# Changes to a minibinder against UPF0125 protein PCNPT3_07540

The target is UPF0125 protein PCNPT3_07540, from Alteromonadales.

Target sequence: MSEMIDIEVVYGLPHKQVLLSVSVPEGSSIEQSLHLSGITQHFPQIIISEAKVGIFSRIEKLDYTLKAGDRIEIYRPLTADPKEMRKLRAAKMAQKNK

Starting binder sequence: HIRIFEAKNPLDVIRAGLKAIEEALREKPSLVPEKIREQAELFFKKVRNGEYTPMVFIMAAGLYLSARGILDQ

Modelled complex:
């Protein structure tokens, strides 16, 4: 008999960010929970086995065993669009020049 | 259950995250879980230092959506 724990999954592209709340069996790994969460239905481009992930900003392996209340973060696996990176640098410069 | 944010650009996500989590911490501090509060403090440091990485973007998105869930109760 599996007890269930509540966990969250967060991911986003520049124009769409999603937070999923799901219940998974106690003892589930990050990888198992990402499959159960349905995150790939919202972002089909995610390849879970290759995802860079973390728990509350701490990088973790896909086989990490979740605890109740954990939030899985999926980071983009590669550098984003060069135009996007230039915008982020420009925002940093503007913020410092206040 | 799913919460969605549709921003126009990544900077809007960071600004929305800052505003929402600061409001949640001010208005309903007892409803903000410890892990979220700790992540908010780290997020504030990274933004002050101008550190805008993919991780900070996801922090901002998560903090925004959590804060909206708290504030909309």
């Amino acid at each position: 008999m599996s007890e269930m724990i509540d966990i969250e999954v967060v991911y986003g592209l520049p124009h769409k960010q999603v937070l999923l709340s799901v219940s998974v069996p106690e003892g589930s790994s990050i990888e198992q929970s990402l499959h159960l969460s349905g995150i790939t239905q919202h972002f089909p481009q995610i390849i879970i086995s290759e995802a860079k992930v973390g728990i509350f900003s701490r990088i973790e392996k896909l086989d990490y065993t979740l605890k109740a209340g954990d939030r899985i973060e999926i980071y983009r696996p590669l550098t984003a669009d060069p135009k996007e990176m230039r915008k982020l640098r420009a925002a940093k410069m503007a913020q410092k020049n206040k | 259950h799913i919460r969605i944010f549709e921003a126009k650009n990544p900077l809007d996500v960071i600004r929305a995250g800052l505003k929402a989590i600061e409001e949640a911490l001010r208005e309903k501090p007892s409803l903000v879980p410890e892990k979220i509060r700790e992540q908010a403090e780290l997020f504030f440091k990274k933004v002050r230092n101008g550190e805008y990485t993919p991780m900070v973007f996801i922090m901002a998105a998560g903090l925004y959506l959590s804060a909206r869930g708290i504030l909309d109760q």

Every structure and binding outcome described here comes from computation rather than experiment.

## Trial 1: histidine 1 to asparagine, methionine 59 to threonine, leucine 65 to tyrosine

Predicted binding is reduced, so the starting design remains the parent sequence. In the binder's strand, Asn1 keeps the backbone hydrogen bond to target Ser21. In helix 3, Thr59 hydrogen-bonds to target Ser57, which methionine only grazes. Tyr65 trades packing against target Val18 for Val10 and bonds to the Gln17 backbone. These added contacts do not explain the decline.

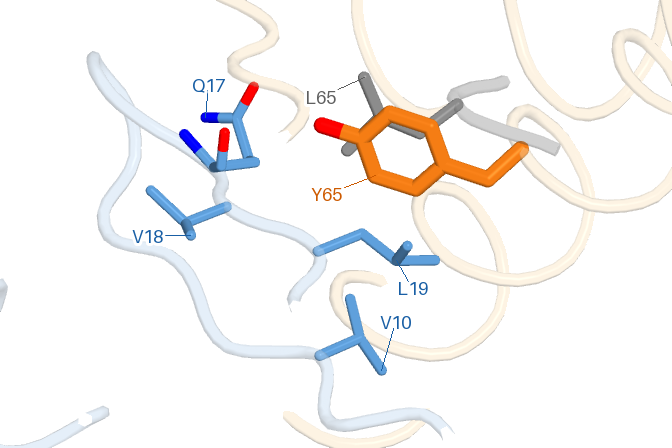
Leucine 65 (gray) to tyrosine (orange), with target Val10, Gln17, Val18 and Leu19 in blue. Dashes in these pictures mark polar contacts in a single prediction; the text counts only contacts that most of the models share.

## Trial 2: phenylalanine 5 to arginine, isoleucine 36 to aspartate

This pair ranks far lower and is dropped. In the parent sequence, strand residue Phe5 pairs with and lies against target Gln17, while Ile36 in helix 2 meets target Phe56. The variant cannot be placed reliably on the target. Putting charges at two nonpolar contacts is a plausible cause.

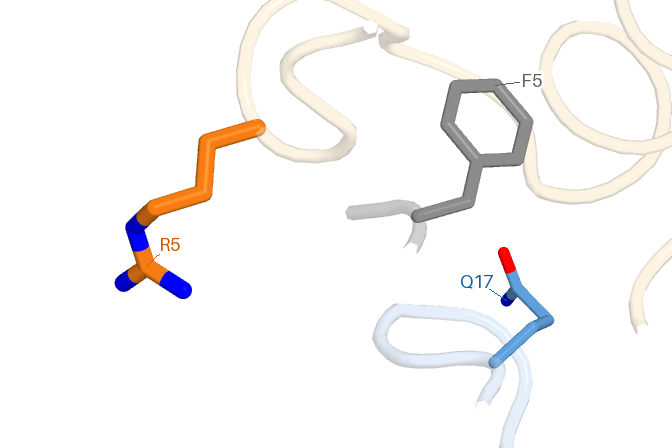
Phenylalanine 5 to arginine near target Gln17, with the variant overlaid on the parent's pose.

## Trial 3: arginine 3 to glutamine, lysine 35 to tyrosine, tyrosine 52 to leucine

The combination is predicted to be severely damaging and is discarded. Beforehand, binder Arg3 pairs with the backbone of target Leu19, Lys35 rests on target Phe56, and loop residue Tyr52 skims target Leu88 and Lys92. No dependable model of the new complex emerges, so the cause stays open.

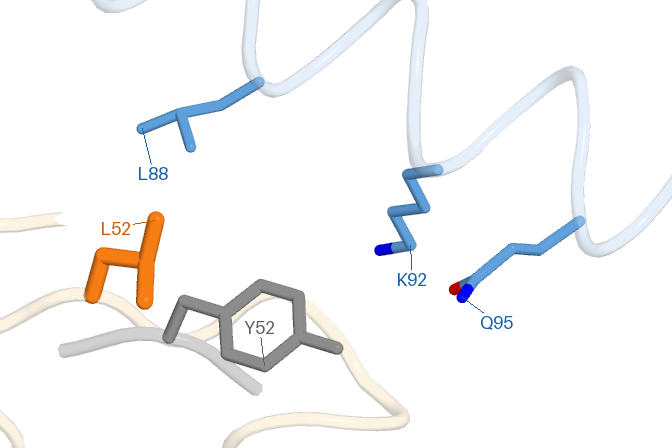
Tyrosine 52 to leucine, with target Leu88, Lys92 and Gln95.

## Trial 4: arginine 3 to lysine

Lysine underperforms in silico, and arginine stays. Lys3 retains the positive charge and the strand's backbone bond to target Leu19, and adds packing against that residue. The contacts offer no reason for the loss.

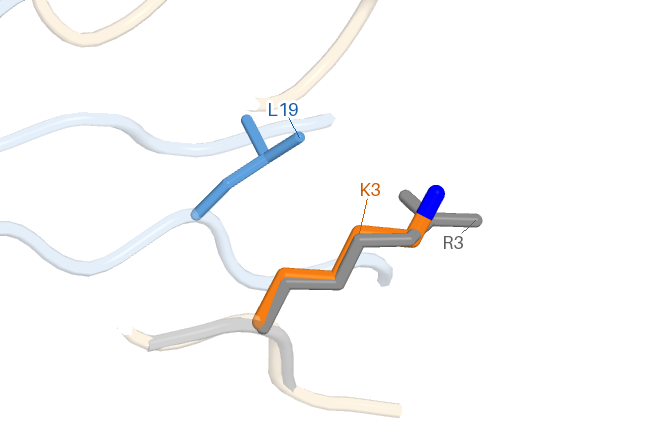
Arginine 3 to lysine beside target Leu19.

## Trial 5: proline 10 to glutamate

Predicted binding is improved, and the change enters the parent sequence. In helix 1, Pro10 contacts only target Pro14. Glu10 keeps that contact, forms a salt bridge with target Arg76, lies along Leu78, Thr79 and Ala80, and hydrogen-bonds to the last two.

Elsewhere, binder Leu11 gains target Met85, while Phe57 loses target Leu13 and Pro14. The benefit probably comes from a carboxylate reaching a target loop that offers both a positive charge and hydrogen-bond donors.

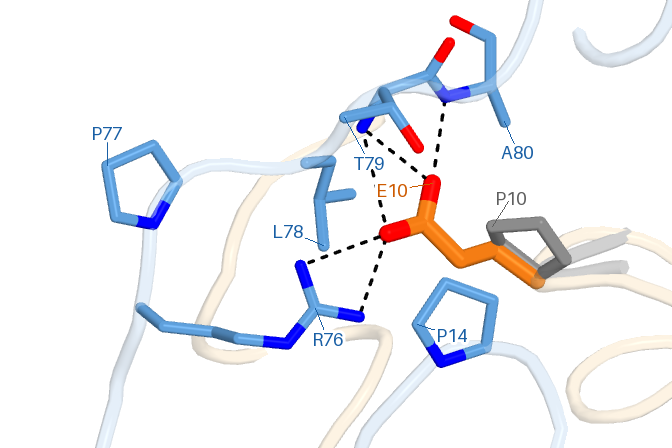
Proline 10 to glutamate, with target Pro14 and Arg76 through Ala80, the old binder overlaid on the new pose.

## Trial 6: lysine 35 to arginine, proline 54 to aspartate

The variant ranks far below the parent sequence and is set aside. Arg35 still rests on target Phe56 and adds a salt bridge to Asp70. In helix 3, Asp54 forms a salt bridge with target Arg76 but lacks proline's contact with Leu78. Binder Glu10 also loses target Leu78 and its bonds to Thr79. The new charge pairs may not make up for a poorer fit to this loop.

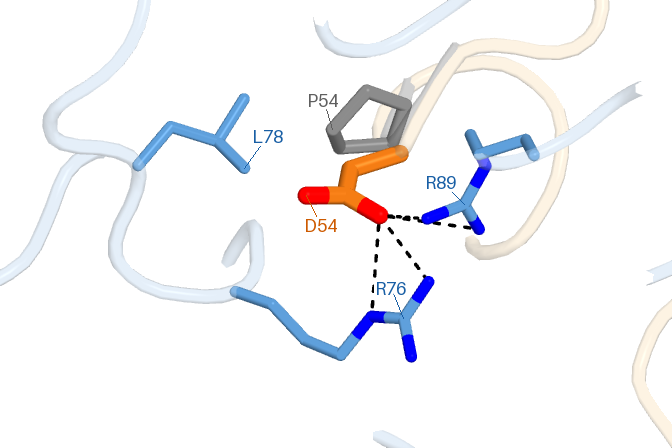
Proline 54 to aspartate, with target Arg76, Leu78 and Arg89, the old binder overlaid on the new pose.

## Trial 7: glutamate 10 to histidine

Histidine reduces predicted binding, so Glu10 is retained. Like the original proline, His10 contacts only target Pro14. The salt bridge to target Arg76 and the bonds to Thr79 and Ala80 disappear, supporting the idea that glutamate's polar contacts underlie its advantage.

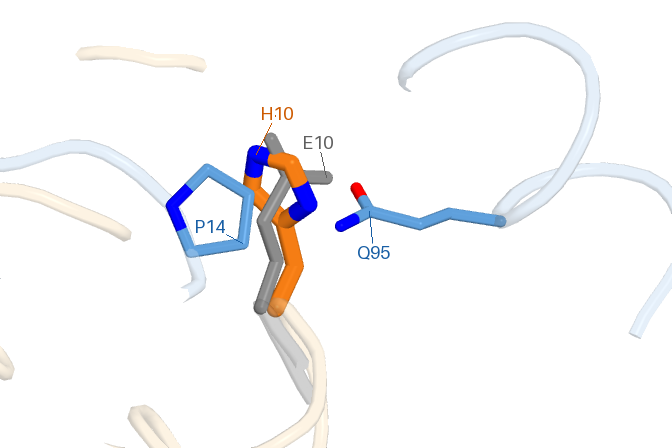
Glutamate 10 to histidine, with target Pro14 and Gln95, the old binder overlaid on the new pose.

## Trial 8: glycine 62 to isoleucine

This change is predicted to be highly damaging and is not kept. Gly62 in helix 3 bonds through its backbone to target Arg71. Isoleucine replaces that bond with packing against target Val10, Arg71 and Glu73, while binder Ile58 and Leu65 lose target Val10 and Val18, respectively. The added bulk probably keeps the helix from seating closely.

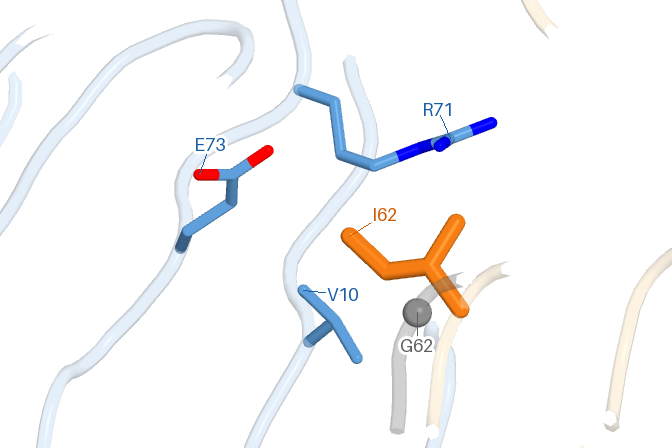
Glycine 62 to isoleucine among target Val10, Arg71 and Glu73.

## Trial 9: proline 54 to tryptophan

Tryptophan underperforms by a wide margin in silico, and proline stays. Trp54 keeps proline's contacts with target Arg76 and Leu78 and adds Tyr75. However, binder Glu10 loses target Leu78 and its bond to the Thr79 backbone, and Ile4 loses target Lys16. Compact, rigid proline may fit beside this loop better than either tryptophan or aspartate.

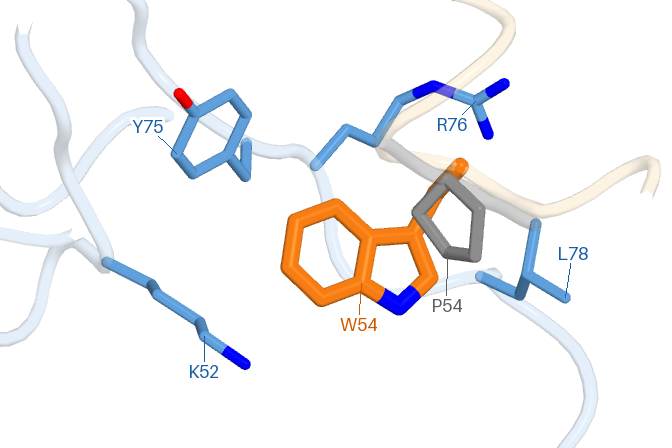
Proline 54 to tryptophan, with target Tyr75, Arg76 and Leu78, the old binder overlaid on the new pose.

## Trial 10: alanine 7 to lysine, tyrosine 52 to methionine, alanine 61 to isoleucine

Predicted binding is sharply reduced, and the parent sequence stands. Its loop residues Ala7 and Tyr52 respectively bond to target His15 and touch Met85, while Ala61 in helix 3 sits against target Gln17. The variant has no trustworthy placement. Crowding at either alanine is possible, but the changes cannot be separated.

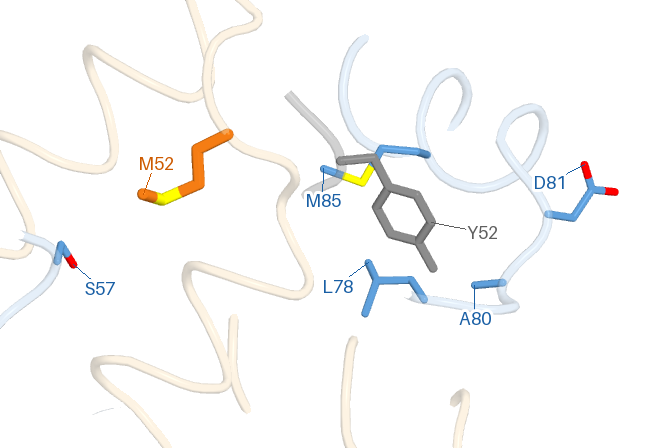
Tyrosine 52 to methionine, with target Leu78, Ala80, Asp81 and Met85, the variant overlaid on the parent's pose.

## Trial 11: isoleucine 2 to glutamate, leucine 11 to glutamate

The pair outperforms the parent sequence in silico, and both changes carry forward. In the strand, Glu2 exchanges isoleucine's packing against target Val18, Leu20 and His42 for a hydrogen bond to His42. In helix 1, Glu11 gives up leucine's contacts with target Glu84, Met85 and Leu88 and finds no stable partner. The new bond may help, but with so much packing lost, the contacts explain little.

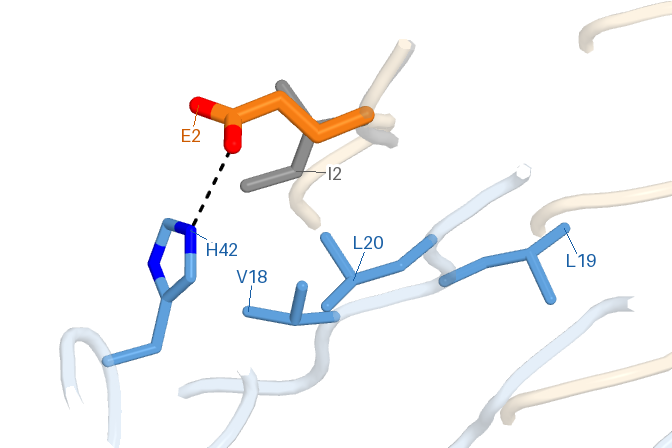
Isoleucine 2 to glutamate, with target Val18, Leu19, Leu20 and His42.

## Trial 12: valine 13 to leucine, leucine 65 to isoleucine

Together these changes rank much lower, and neither is adopted. Position 13 in helix 1 touches target Gln17 with either side chain. Leu65 spans target Gln17, Val18 and Leu19, whereas Ile65 reaches only Leu19. Branching nearer the backbone may cover this strand less well, though Leu13 could also contribute.

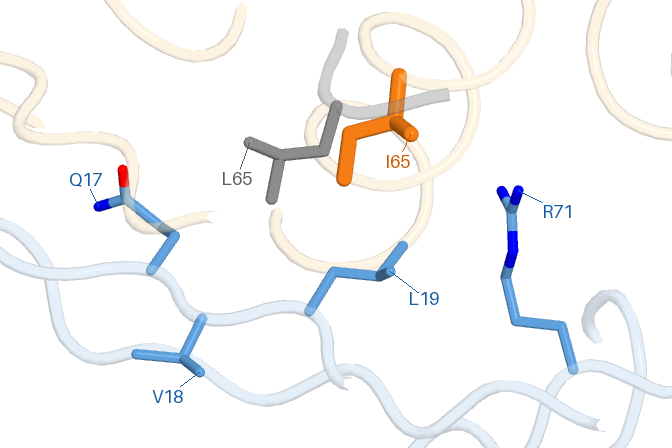
Leucine 65 to isoleucine, with target Gln17, Val18, Leu19 and Arg71.

## Trial 13: glutamate 6 to tyrosine, phenylalanine 44 to arginine, methionine 55 to arginine

The set is predicted to be advantageous, and all three join the parent sequence. Strand residue Glu6 hardly reaches the target, but Tyr6 lies against target Lys16. In helix 3, Arg55 keeps methionine's contacts with target Ser57 and Tyr75, loses Ile59 and bonds to the Ser57 backbone. Position 44 in helix 2 makes no lasting contact either way.

Binder Ala7 gains a backbone bond to target His15, Gln39 switches a bond from target Glu73 to the Phe56 backbone, and Phe5 loses its packing against target Gln17. The added bonds to the target's backbone may help, but no single change can be credited.

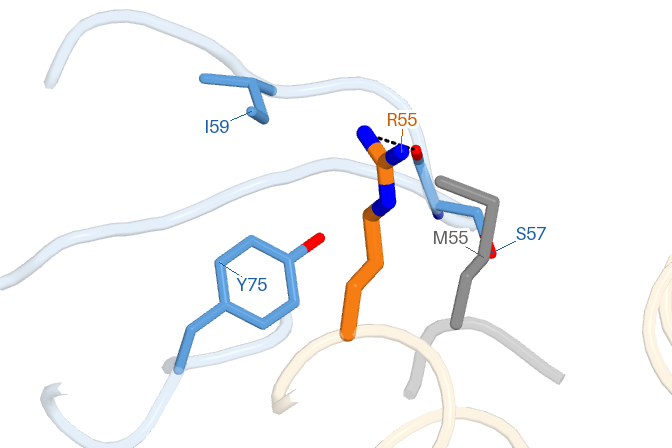
Methionine 55 to arginine, with target Ser57, Ile59 and Tyr75.

## Trial 14: arginine 3 to tryptophan, asparagine 49 to histidine, glycine 62 to tryptophan

Predicted binding is greatly reduced, and the set is dropped. Trp3 keeps the backbone bond to target Leu19 and adds packing there, while position 49 in helix 2 still has no steady partner. Trp62 loses glycine's bond to target Arg71, instead bonding to Glu8 and pressing against Leu19, Phe56 and Arg71. The binder shifts on the target, again suggesting little room at position 62.

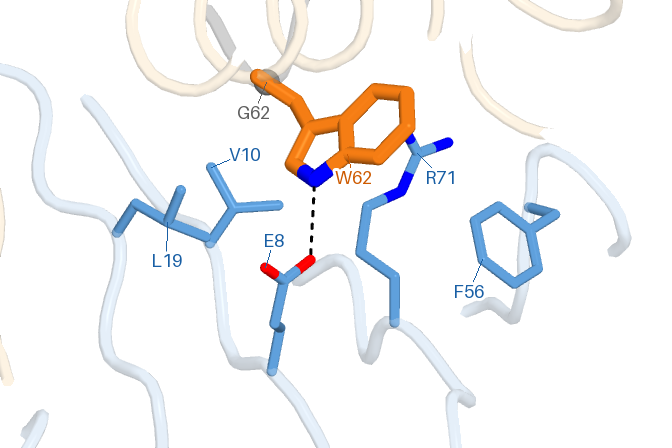
Glycine 62 to tryptophan, with target Glu8, Leu19, Phe56 and Arg71.

## Trial 15: asparagine 9 to leucine

Leucine ranks far lower, so Asn9 remains. Either residue in this binder loop only brushes target Pro14, and the small contact shifts elsewhere do not explain the drop. Asparagine might help shape the turn into helix 1, a common role for this residue.

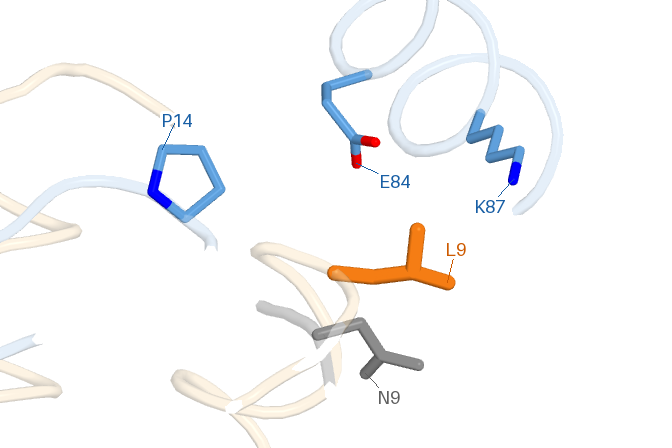
Asparagine 9 to leucine, with target Pro14, Glu84 and Lys87.

## Trial 16: leucine 65 to phenylalanine

Predicted binding is essentially unchanged, and the parent sequence keeps leucine. Phe65 preserves the contacts with target Gln17, Val18 and Leu19 and adds Val10, which binder Ile58 loses. The ring may be tolerated because it still covers the strand, including target Val18, which both tyrosine and isoleucine give up.

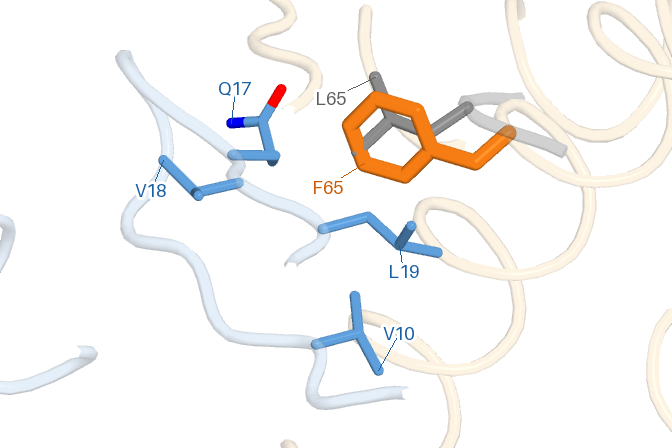
Leucine 65 to phenylalanine, with target Val10, Gln17, Val18 and Leu19.

## Trial 17: histidine 1 to aspartate, proline 54 to aspartate

This variant underperforms in silico and is not adopted. Asp1 maintains the backbone bond to target Ser21. Asp54 loses proline's packing against target Leu78 and only grazes Tyr75 and Arg76. That fits a preference for proline, although Asp1 may share responsibility.

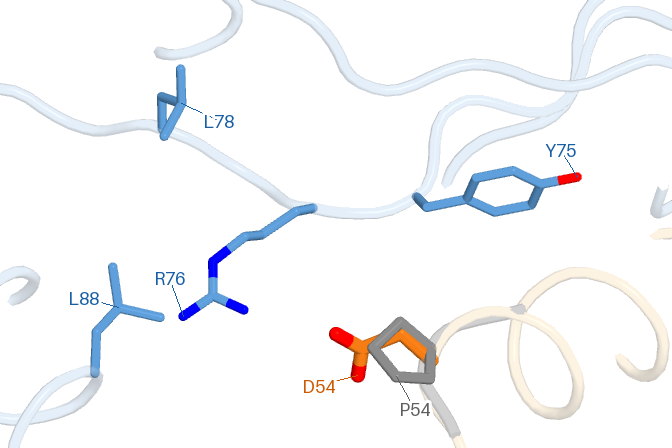
Proline 54 to aspartate, with target Tyr75, Arg76, Leu78 and Leu88.

## The final design and what the target favors

The best design comes from trial 13 and ranks far above the start in predicted binding. It carries Glu2, Tyr6, Glu10, Glu11, Arg44 and Arg55.

Final sequence: HERIFYAKNEEDVIRAGLKAIEEALREKPSLVPEKIREQAELFRKKVRNGEYTPRVFIMAAGLYLSARGILDQ

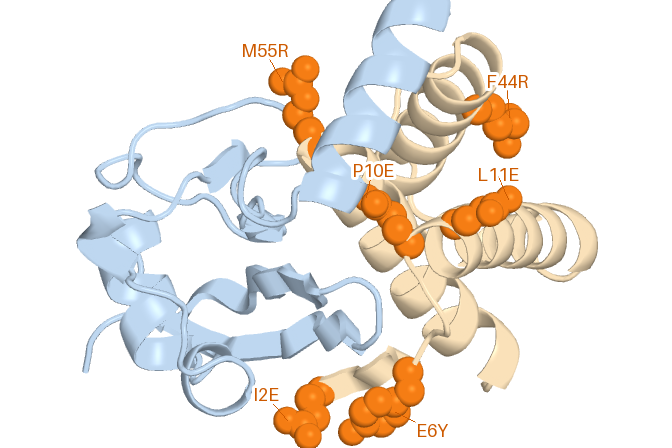
The final complex, with the target pale blue, the binder pale orange and side chains that differ from the start as orange spheres.

The predictions favor a binder whose backbone at positions 1, 3, 5 and 7 pairs with target Ser21, Leu19, Gln17 and His15. Helix 3 supplies nonpolar packing: Phe57 against target residues 12 to 14, Ile58 against target Val10, Tyr11, Glu73 and Tyr75, and leucine or phenylalanine at 65 across target residues 17 to 19. Binder Lys35 and Gln39 cover target Phe56, while Gly62 and Ser66 bond to target Arg71.

Glutamate at binder position 10, paired with target Arg76, is the only gain traced to a single change. Glu2 near target His42, Tyr6 near target Lys16 and Arg55 near target Ser57 are favored only as parts of combinations.

On the binder, the predictions disfavor bulk at position 62, replacing Pro54, lysine at 3, leucine at 9, and charges at 5 and 36 together. Added contacts alone are a poor guide, since several variants gain them and still rank lower.